# Reading a minibinder's interface, swap by swap

The starting design is a helical minibinder of 68 residues that lays its third helix against its target, a gene product 88 domain-containing protein.

Target sequence: MTKFIEERPARLLSVGVDSKTVKGSKRGYLTGILYLFPYKSFGFNVCPNAENADCHEPCLNTAGRGRFNQVQAARLRKTWLFHNEREWFMERLFLDIEALQRKAQREGLLPAVRLNGTSDLDWESIRYQGESPMEHSSLTQFYDYTKLPRQVRNKNYHLTFSYSTDTKFQSSVKKAQRLGMNMAVVSDLPIPEAWMGRSVVNGDNDDLRFLDPDNCIVWLKVKGQALGSDSDLIVRAA

Starting binder: SMEEFIDEFLKAVPEEDRERLEKLIQSYQKNGKLTLNEAETFESIHISYVSPEFYKKYSDDYQKIISN

Predicted complex (target, then binder):
Amino acid sequence: MTKFIEERPARLLSVGVDSKTVKGSKRGYLTGILYLFPYKSFGFNVCPNAENADCHEPCLNTAGRGRFNQVQAARLRKTWLFHNEREWFMERLFLDIEALQRKAQREGLLPAVRLNGTSDLDWESIRYQGESPMEHSSLTQFYDYTKLPRQVRNKNYHLTFSYSTDTKFQSSVKKAQRLGMNMAVVSDLPIPEAWMGRSVVNGDNDDLRFLDPDNCIVWLKVKGQALGSDSDLIVRAA
Amino acid sequence: SMEEFIDEFLKAVPEEDRERLEKLIQSYQKNGKLTLNEAETFESIHISYVSPEFYKKYSDDYQKIISN
Repeated sequence: MTKFIEERPARLLSVGVDSKTVKGSKRGYLTGILYLFPYKSFGFNVCPNAENADCHEPCLNTAGRGRFNQVQAARLRKTWLFHNEREWFMERLFLDIEALQRKAQREGLLPAVRLNGTSDLDWESIRYQGESPMEHSSLTQFYDYTKLPRQVRNKNYHLTFSYSTDTKFQSSVKKAQRLGMNMAVVSDLPIPEAWMGRSVVNGDNDDLRFLDPDNCIVWLKVKGQALGSDSDLIVRAA
Repeated sequence: SMEEFIDEFLKAVPEEDRERLEKLIQSYQKNGKLTLNEAETFESIHISYVSPEFYKKYSDDYQKIISN
């Protein structure tokens, strides 16, 4: 529909959607995920190919061309609102996190939130009425993967660095190591006993990275759309 | 065909997630569409377990289910 990008959704967080976060309920967590539209396509190589997202796609006053399914359209709407109606977006986000907290409590679970489901924003620097999401909702555990190595400023936020073989990221890998960040490695190799001088844990059972040991490597098996990929994110045999 | 896509997709998904996928398929067959939350779940399972070659073979069937 031509106006769908400007419509305000009833909720921003997706709950019970991701297979790994559904598994997390067996460990006592209810997880909500914020999915924005990834400008550099994540996982839909055949969908964004033709039209090549450029910066004007979030302004979808052009009629829907049938190129975006309802999931992609919803993510585009959230992204447009984040950039163009930031105050509304942040207020809605805070309300959704509060609702997740209440739902978790009713179900005997602990609330967890991934704000970067398909993005890599520095959420601790994004404030609404003087507070980041982590400061506003101190009883919720936040966590994300990132390619932006840094120390977190809030005790309820956990970052795992996303390892890449790409030479552009060598300085970032070194910085993540200096900071003692856990590092996630996606690989088709068997889980090693050690990697880069650090212990290795199996990350395939769930997505609750904040429960991992400190200073570890999280080993993630290549699956699904990543099978057969030539991505520099994937560690392969030499 | 849509029937072939559904059968092969169910085979590609591990047993632990197959029940979730079956419920989504039943919802689609009953209602002719998925809700947004159901479509998000359907996509999450698809991305997690379906190879690029599989997607290419059944892309039209996949998009019919997820596009509403």

On that helix, Leu36, Ala39, Glu40 and Glu43 meet the target's Gln70–Arg75 stretch, while Glu40 and Ser44 rest against Val17 in a target loop. Farther along, the binder's backbone hydrogen-bonds to the target's Gly224 and Gln225. Helices 2 and 4 add contacts on the flanks.

None of these binders has been made or tested, so the structures and binding effects are all predictions. Each mutant is built from, and compared with, the best design so far, called the baseline.

## Helix 3 and the target's Gln70 helix

What does A39L+E40S do to the middle of helix 3? It is predicted to be severely damaging. In the baseline, Ala39 sits against the target's Gln70, and Glu40 hydrogen-bonds to target Ser14 while touching Val17 and Val71. The mutant has no reliable modelled placement. Leucine may crowd the interface, or serine may fall short of it.

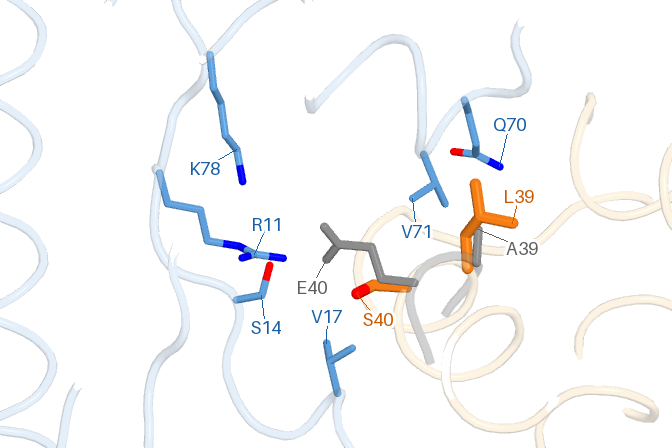
A39L+E40S is overlaid on the baseline pose near target Ser14, Val17, Gln70 and Val71, with old side chains gray, new ones orange and target residues blue. Dashes in these pictures mark polar contacts in a single prediction; some don't hold up in repeat predictions, and the text doesn't count them.

What about E40D alone, which keeps the charge? This swap is also predicted to be severely damaging, and no convincing complex emerges. Aspartate is one carbon shorter than glutamate, which suggests that reach matters at binder position 40.

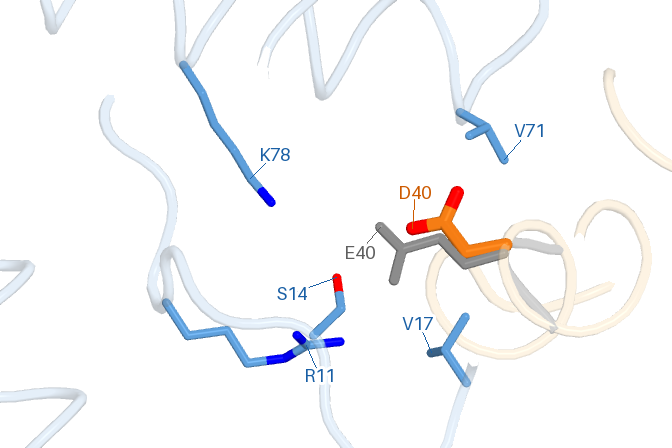
E40D is laid onto the baseline pose beside target Ser14, Val17 and Val71.

How does L36R+Y55H fare? The prediction is again heavy damage. The baseline's Leu36 nestles against target Gln70, Val71 and Ala74, whereas its Tyr55, on helix 4, only grazes target Gln225. A charge on that largely nonpolar patch is a plausible culprit, but the swaps come together and the mutant's position is uncertain.

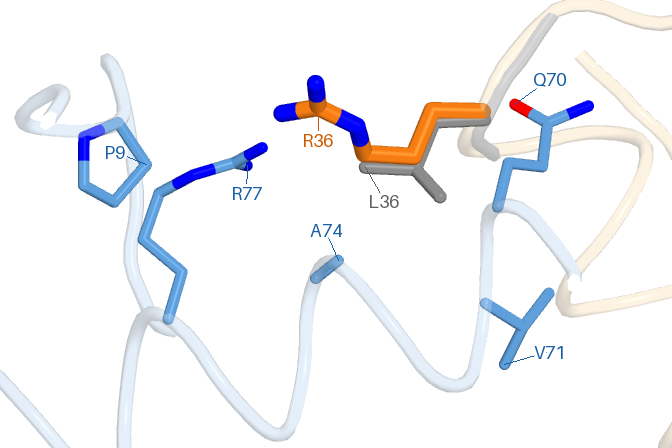
L36R is superimposed on the baseline pose among target Gln70, Val71 and Ala74.

## Around Lys223, Asn69 and Gln225

What happens with S48E, near the end of helix 3? It is predicted to be advantageous and becomes the baseline. Ser48 offers only a backbone hydrogen bond to the target's Gly224. Glutamate keeps this and reaches target Lys223, lying against it and forming a salt bridge. The binder's Ser51 also gains a backbone hydrogen bond to target Gln225, so the benefit need not come from charge alone.

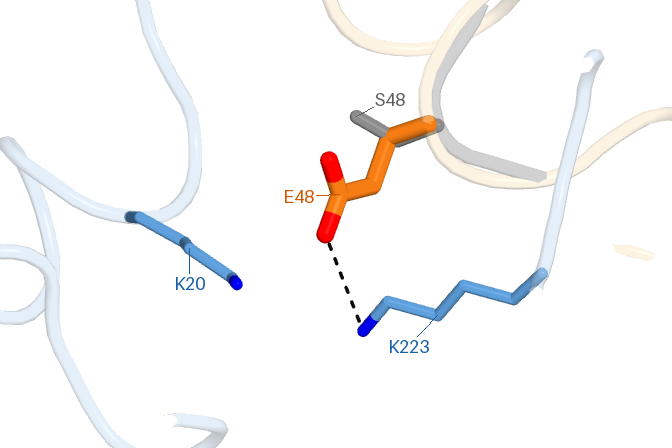
S48E is shown with the target's Lys20 and Lys223.

Where does T41I+I66L lead? This pair is predicted to be advantageous, and both swaps carry forward. Binder Thr41 merely brushes the target's Gly16 and Val17, whereas isoleucine settles against Val17, a natural hydrophobic match. On helix 4, Leu66 keeps Ile66's contact with target Asn69, gives up Val71 and bonds backbone to backbone with Gln70. Binder Glu43 also leaves Val71. Either swap could supply the gain.

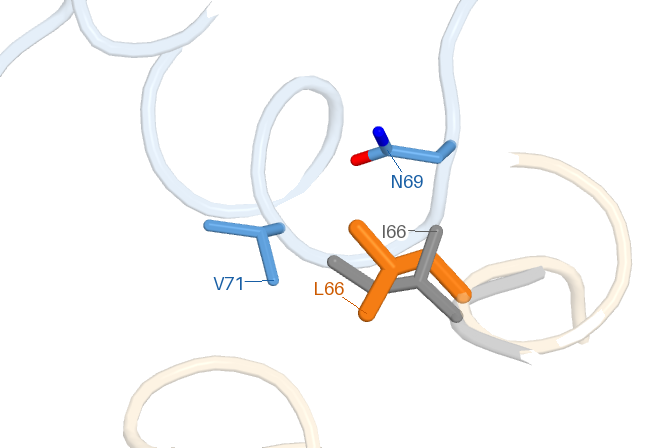
I66L appears beside the target's Asn69 and Val71.

What comes of E16A+L36F? The mutant is predicted to be damaging. Alanine removes the salt bridge from Glu16, on helix 2, to the target's Lys23. Phe36 still touches target Gln70 and Ala74 but loses leucine's Val71 contact and backbone hydrogen bond to Gln70. Binder Ser51 also lets go of target Gln225, leaving several possible causes.

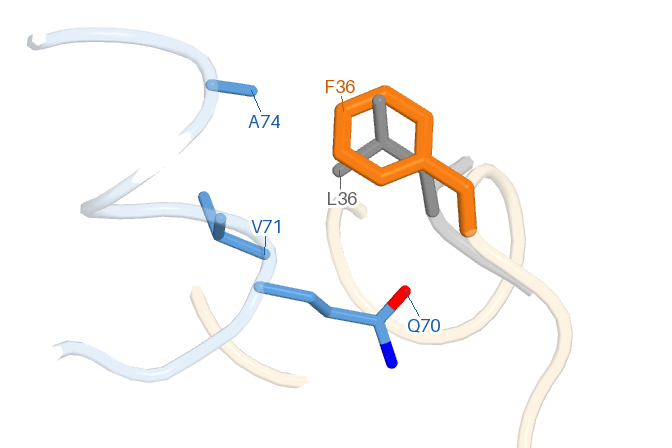
L36F is drawn with target Gln70, Val71 and Ala74.

How does the binder respond to I47N+Q63E? The combination is predicted to be advantageous and becomes the new baseline. Like isoleucine, Asn47 on helix 3 lies against the target's Gln225 and pairs with its backbone. Like glutamine, Glu63 on helix 4 hydrogen-bonds to target Asn69. Binder Leu36 loses touch with target Val71, and nothing in these contacts explains the improvement.

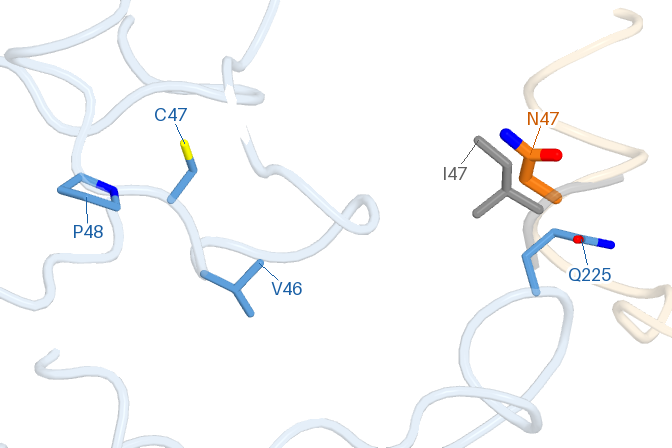
I47N is shown near target Val46, Cys47, Pro48 and Gln225.

What is the effect of I45V+E48Q? It is predicted to be tolerated, with no real change, so the baseline stays. Binder position 45 has no lasting target contact with either side chain. Gln48 gives up the packing and salt bridge with target Lys223, but hydrogen-bonds to Ser19 and removes a negative charge from beside the target's Asp18. These effects may roughly cancel.

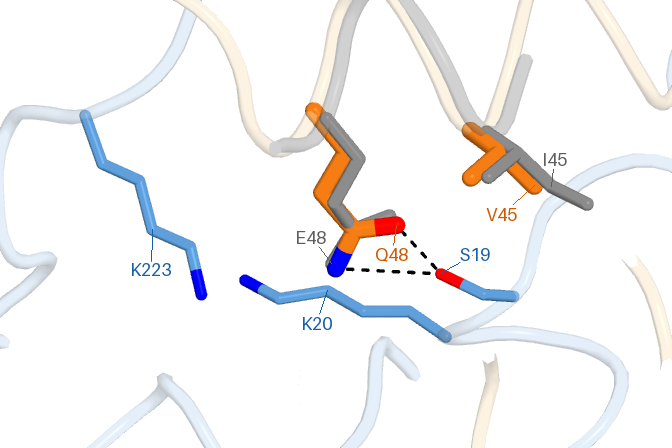
I45V+E48Q appears with target Ser19, Lys20 and Lys223.

## Between the Val17 loop and Asn69

What follows from I41L+E63N? The prediction is that it is damaging. Leu41 still rests on the target's Val17, but the shorter Asn63 loses the hydrogen bond to target Asn69. The binder's Arg20 and Ser44 also lose their bonds to the backbone of the Val17 loop. New contacts, including a salt bridge from binder Asp17 to target Lys23, apparently do not compensate.

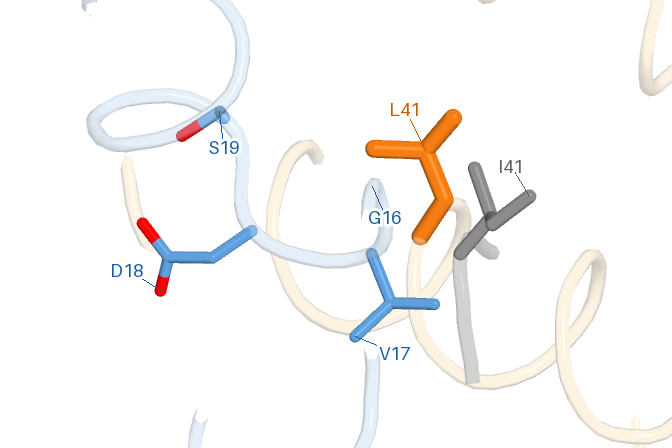
I41L is drawn alongside target Gly16, Val17, Asp18 and Ser19.

How does N37G+E40D turn out? It too is predicted to be damaging. Asp40 keeps the target's Val17 but loses Ser14 and Val71, and binder Ser44 loses its bond to the Val17 backbone. Gly37 gives up only a glancing contact with Val17, though glycine can also loosen a helix. The penalty is milder than for E40D alone, but the baseline differs, so glycine cannot be credited with a rescue.

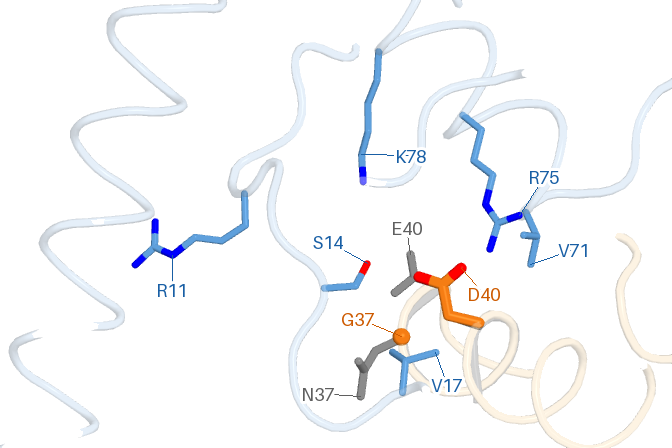
N37G+E40D is shown with target Ser14, Val17, Val71 and Arg75.

And if both glutamates are shortened, in E40D+E63D? That is predicted to be severely damaging. This time Asp40 holds target Ser14 and Val17 and forms a salt bridge with Arg75, but it again misses Val71. Binder Glu43 loses its own bridge to Arg75 and bonds to target Asn69, which Asp63 no longer reaches. Binder Leu36 loses its backbone bond to target Gln70. The shorter acids seem to upset the surrounding polar network.

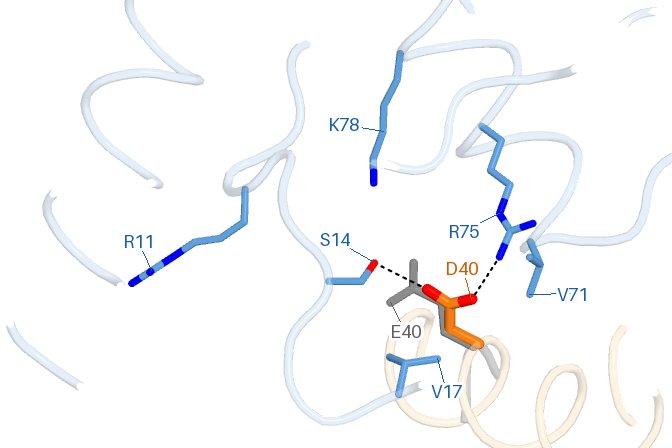
E40D appears among target Arg11, Ser14, Val17, Val71 and Arg75.

What does R20S+E43I bring? The pair is predicted to be highly damaging. Arg20 reaches from helix 2 to the backbone of target Gly16 and Val17, while serine makes no stable contact. Ile43 trades the salt bridge with target Arg75 for nonpolar contact with Leu60 and Val71. That packing appears insufficient to offset the lost polar links, though neither swap is isolated.

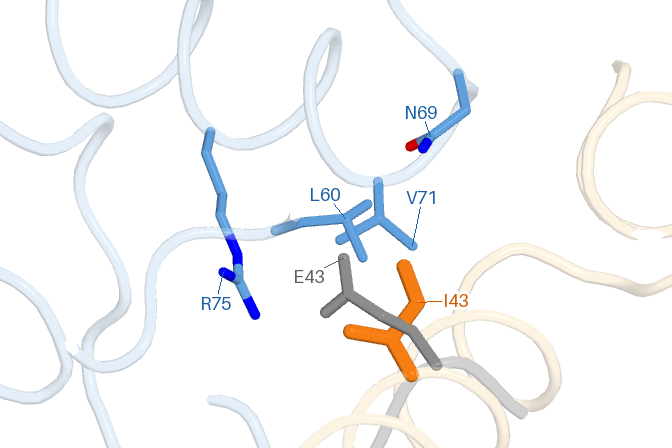
E43I is drawn with target Leu60, Asn69, Val71 and Arg75.

What is the result of A39S+L66F? This mutant is predicted to be severely damaging. Ser39 stays against the target's Gln70 and even adds a hydrogen bond, and Phe66 still touches target Asn69. However, binder positions 36 and 66 lose their backbone bonds to Gln70, Glu43 loses target Arg75, and Glu63 loses its bond to Asn69. The larger side chains may shift how the binder sits.

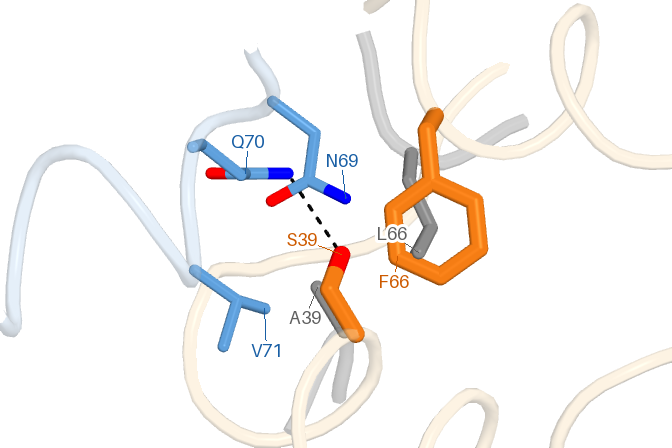
A39S+L66F is shown around target Asn69, Gln70 and Val71.

## The ends of helix 3 and the Ser19 edge

How does L34N+N47K compare? It is predicted to be heavily damaging. In the baseline, loop residue Leu34 bonds through its backbone to target Gln70, and Asn47 does likewise with target Gln225. New side chains could in principle keep such bonds, but without a dependable model of this complex the cause remains open.

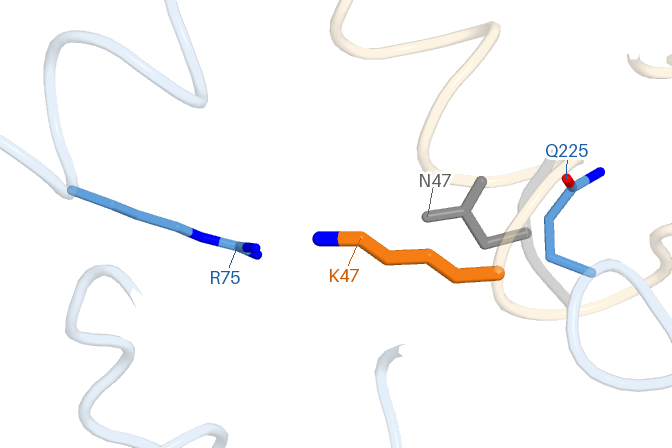
N47K is overlaid on the baseline pose near target Arg75 and Gln225.

What about S44Y+Y55T? These swaps are predicted to be damaging. Tyr44 spreads over the target's Val17, Asp18 and Ser19, replacing serine's hydrogen bond to the Val17 backbone with bonds to Asp18 and the Ser19 backbone. Thr55 turns a faint touch on target Gln225 into a hydrogen bond. The interface looks richer, so the contacts do not readily explain the decline.

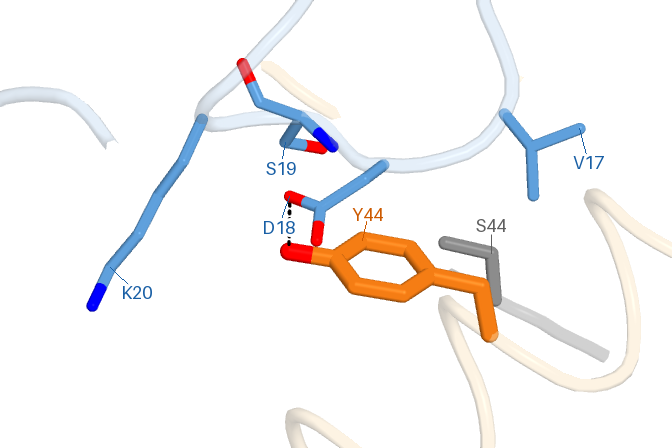
S44Y appears beside target Val17, Asp18, Ser19 and Lys20.

What does Y49H do at the tip of helix 3? It is predicted to be tolerated, an essentially neutral swap that is not kept. Tyrosine only skims target Ser19, Lys23 and Gly224, and histidine skims just Gly224, so there is probably little to lose. Binder Ser44 drops its bond to the target's Val17 backbone at no evident cost.

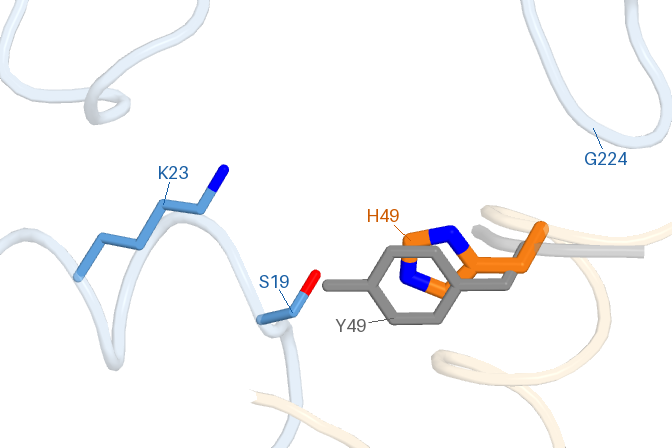
Y49H is drawn with target Ser19, Lys23 and Gly224.

How does E48D fare? It is predicted to be tolerated, leaving the baseline in place. Asp48 still lies against target Lys223 and near the like charge of Asp18. It lacks the salt bridge but makes a backbone bond to target Gly224 that the current baseline lacks. As with Gln48, the bridge appears dispensable when another contact takes its place.

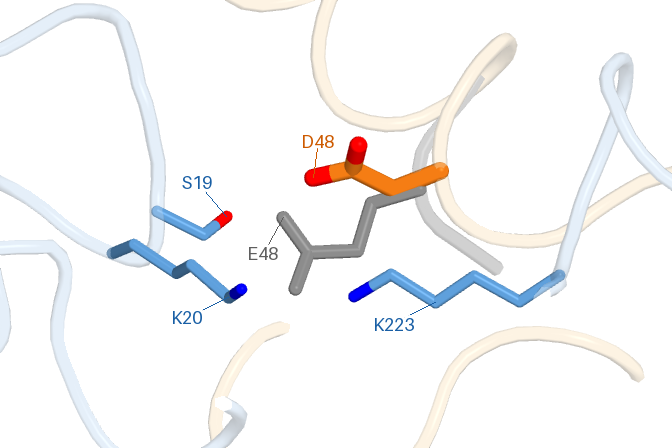
E48D is shown near target Ser19, Lys20 and Lys223.

## The whole interface

The best design overall carries T41I+I47N+S48E+Q63E+I66L. It is predicted to be far better than the start, and its interface is modelled with confidence.

Final binder: SMEEFIDEFLKAVPEEDRERLEKLIQSYQKNGKLTLNEAEIFESIHNEYVSPEFYKKYSDDYEKILSN

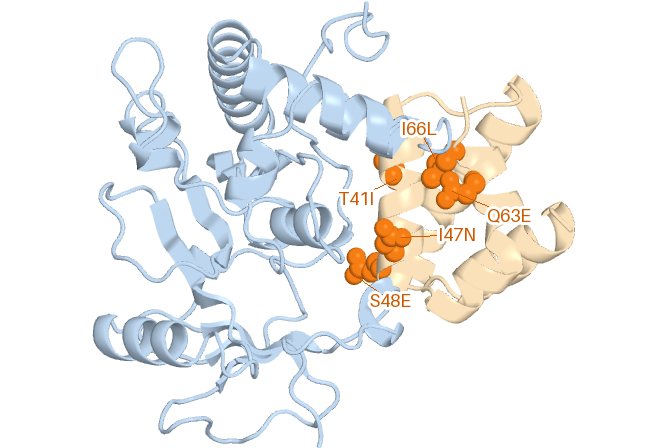
The final complex has the target in pale blue and the binder in pale orange, with side chains that differ from the start as orange spheres.

At the centre, the predictions favor a full-length glutamate at binder position 40, spanning the target's Ser14, Val17 and Val71. Every mutant that shortens it fares worse. They also favor long, charged side chains around it: Glu43 for target Arg75, Glu63 for Asn69, Arg20 for the Gly16–Val17 backbone and Glu16 for Lys23, although that evidence comes from paired swaps.

For packing, again judging from pairs, the favored side chains are modest in size: binder Ile41 and Ser44 on target Val17, and binder Leu36, Ala39 and Leu66 around target Asn69 and Gln70. Backbone hydrogen bonds to the target's Gln70 and Gln225 hold the two ends, with binder Asn47, Val50 and Ser51 serving Gln225. Binder position 48 prefers glutamate to serine but accepts aspartate or glutamine, and positions 45 and 49 allow conservative swaps.

The predictions argue against trimming the long polar anchors, and they suggest caution with large aromatics at binder positions 36, 44 and 66, anything bigger than alanine at 39, and positive charges at 36 or 47.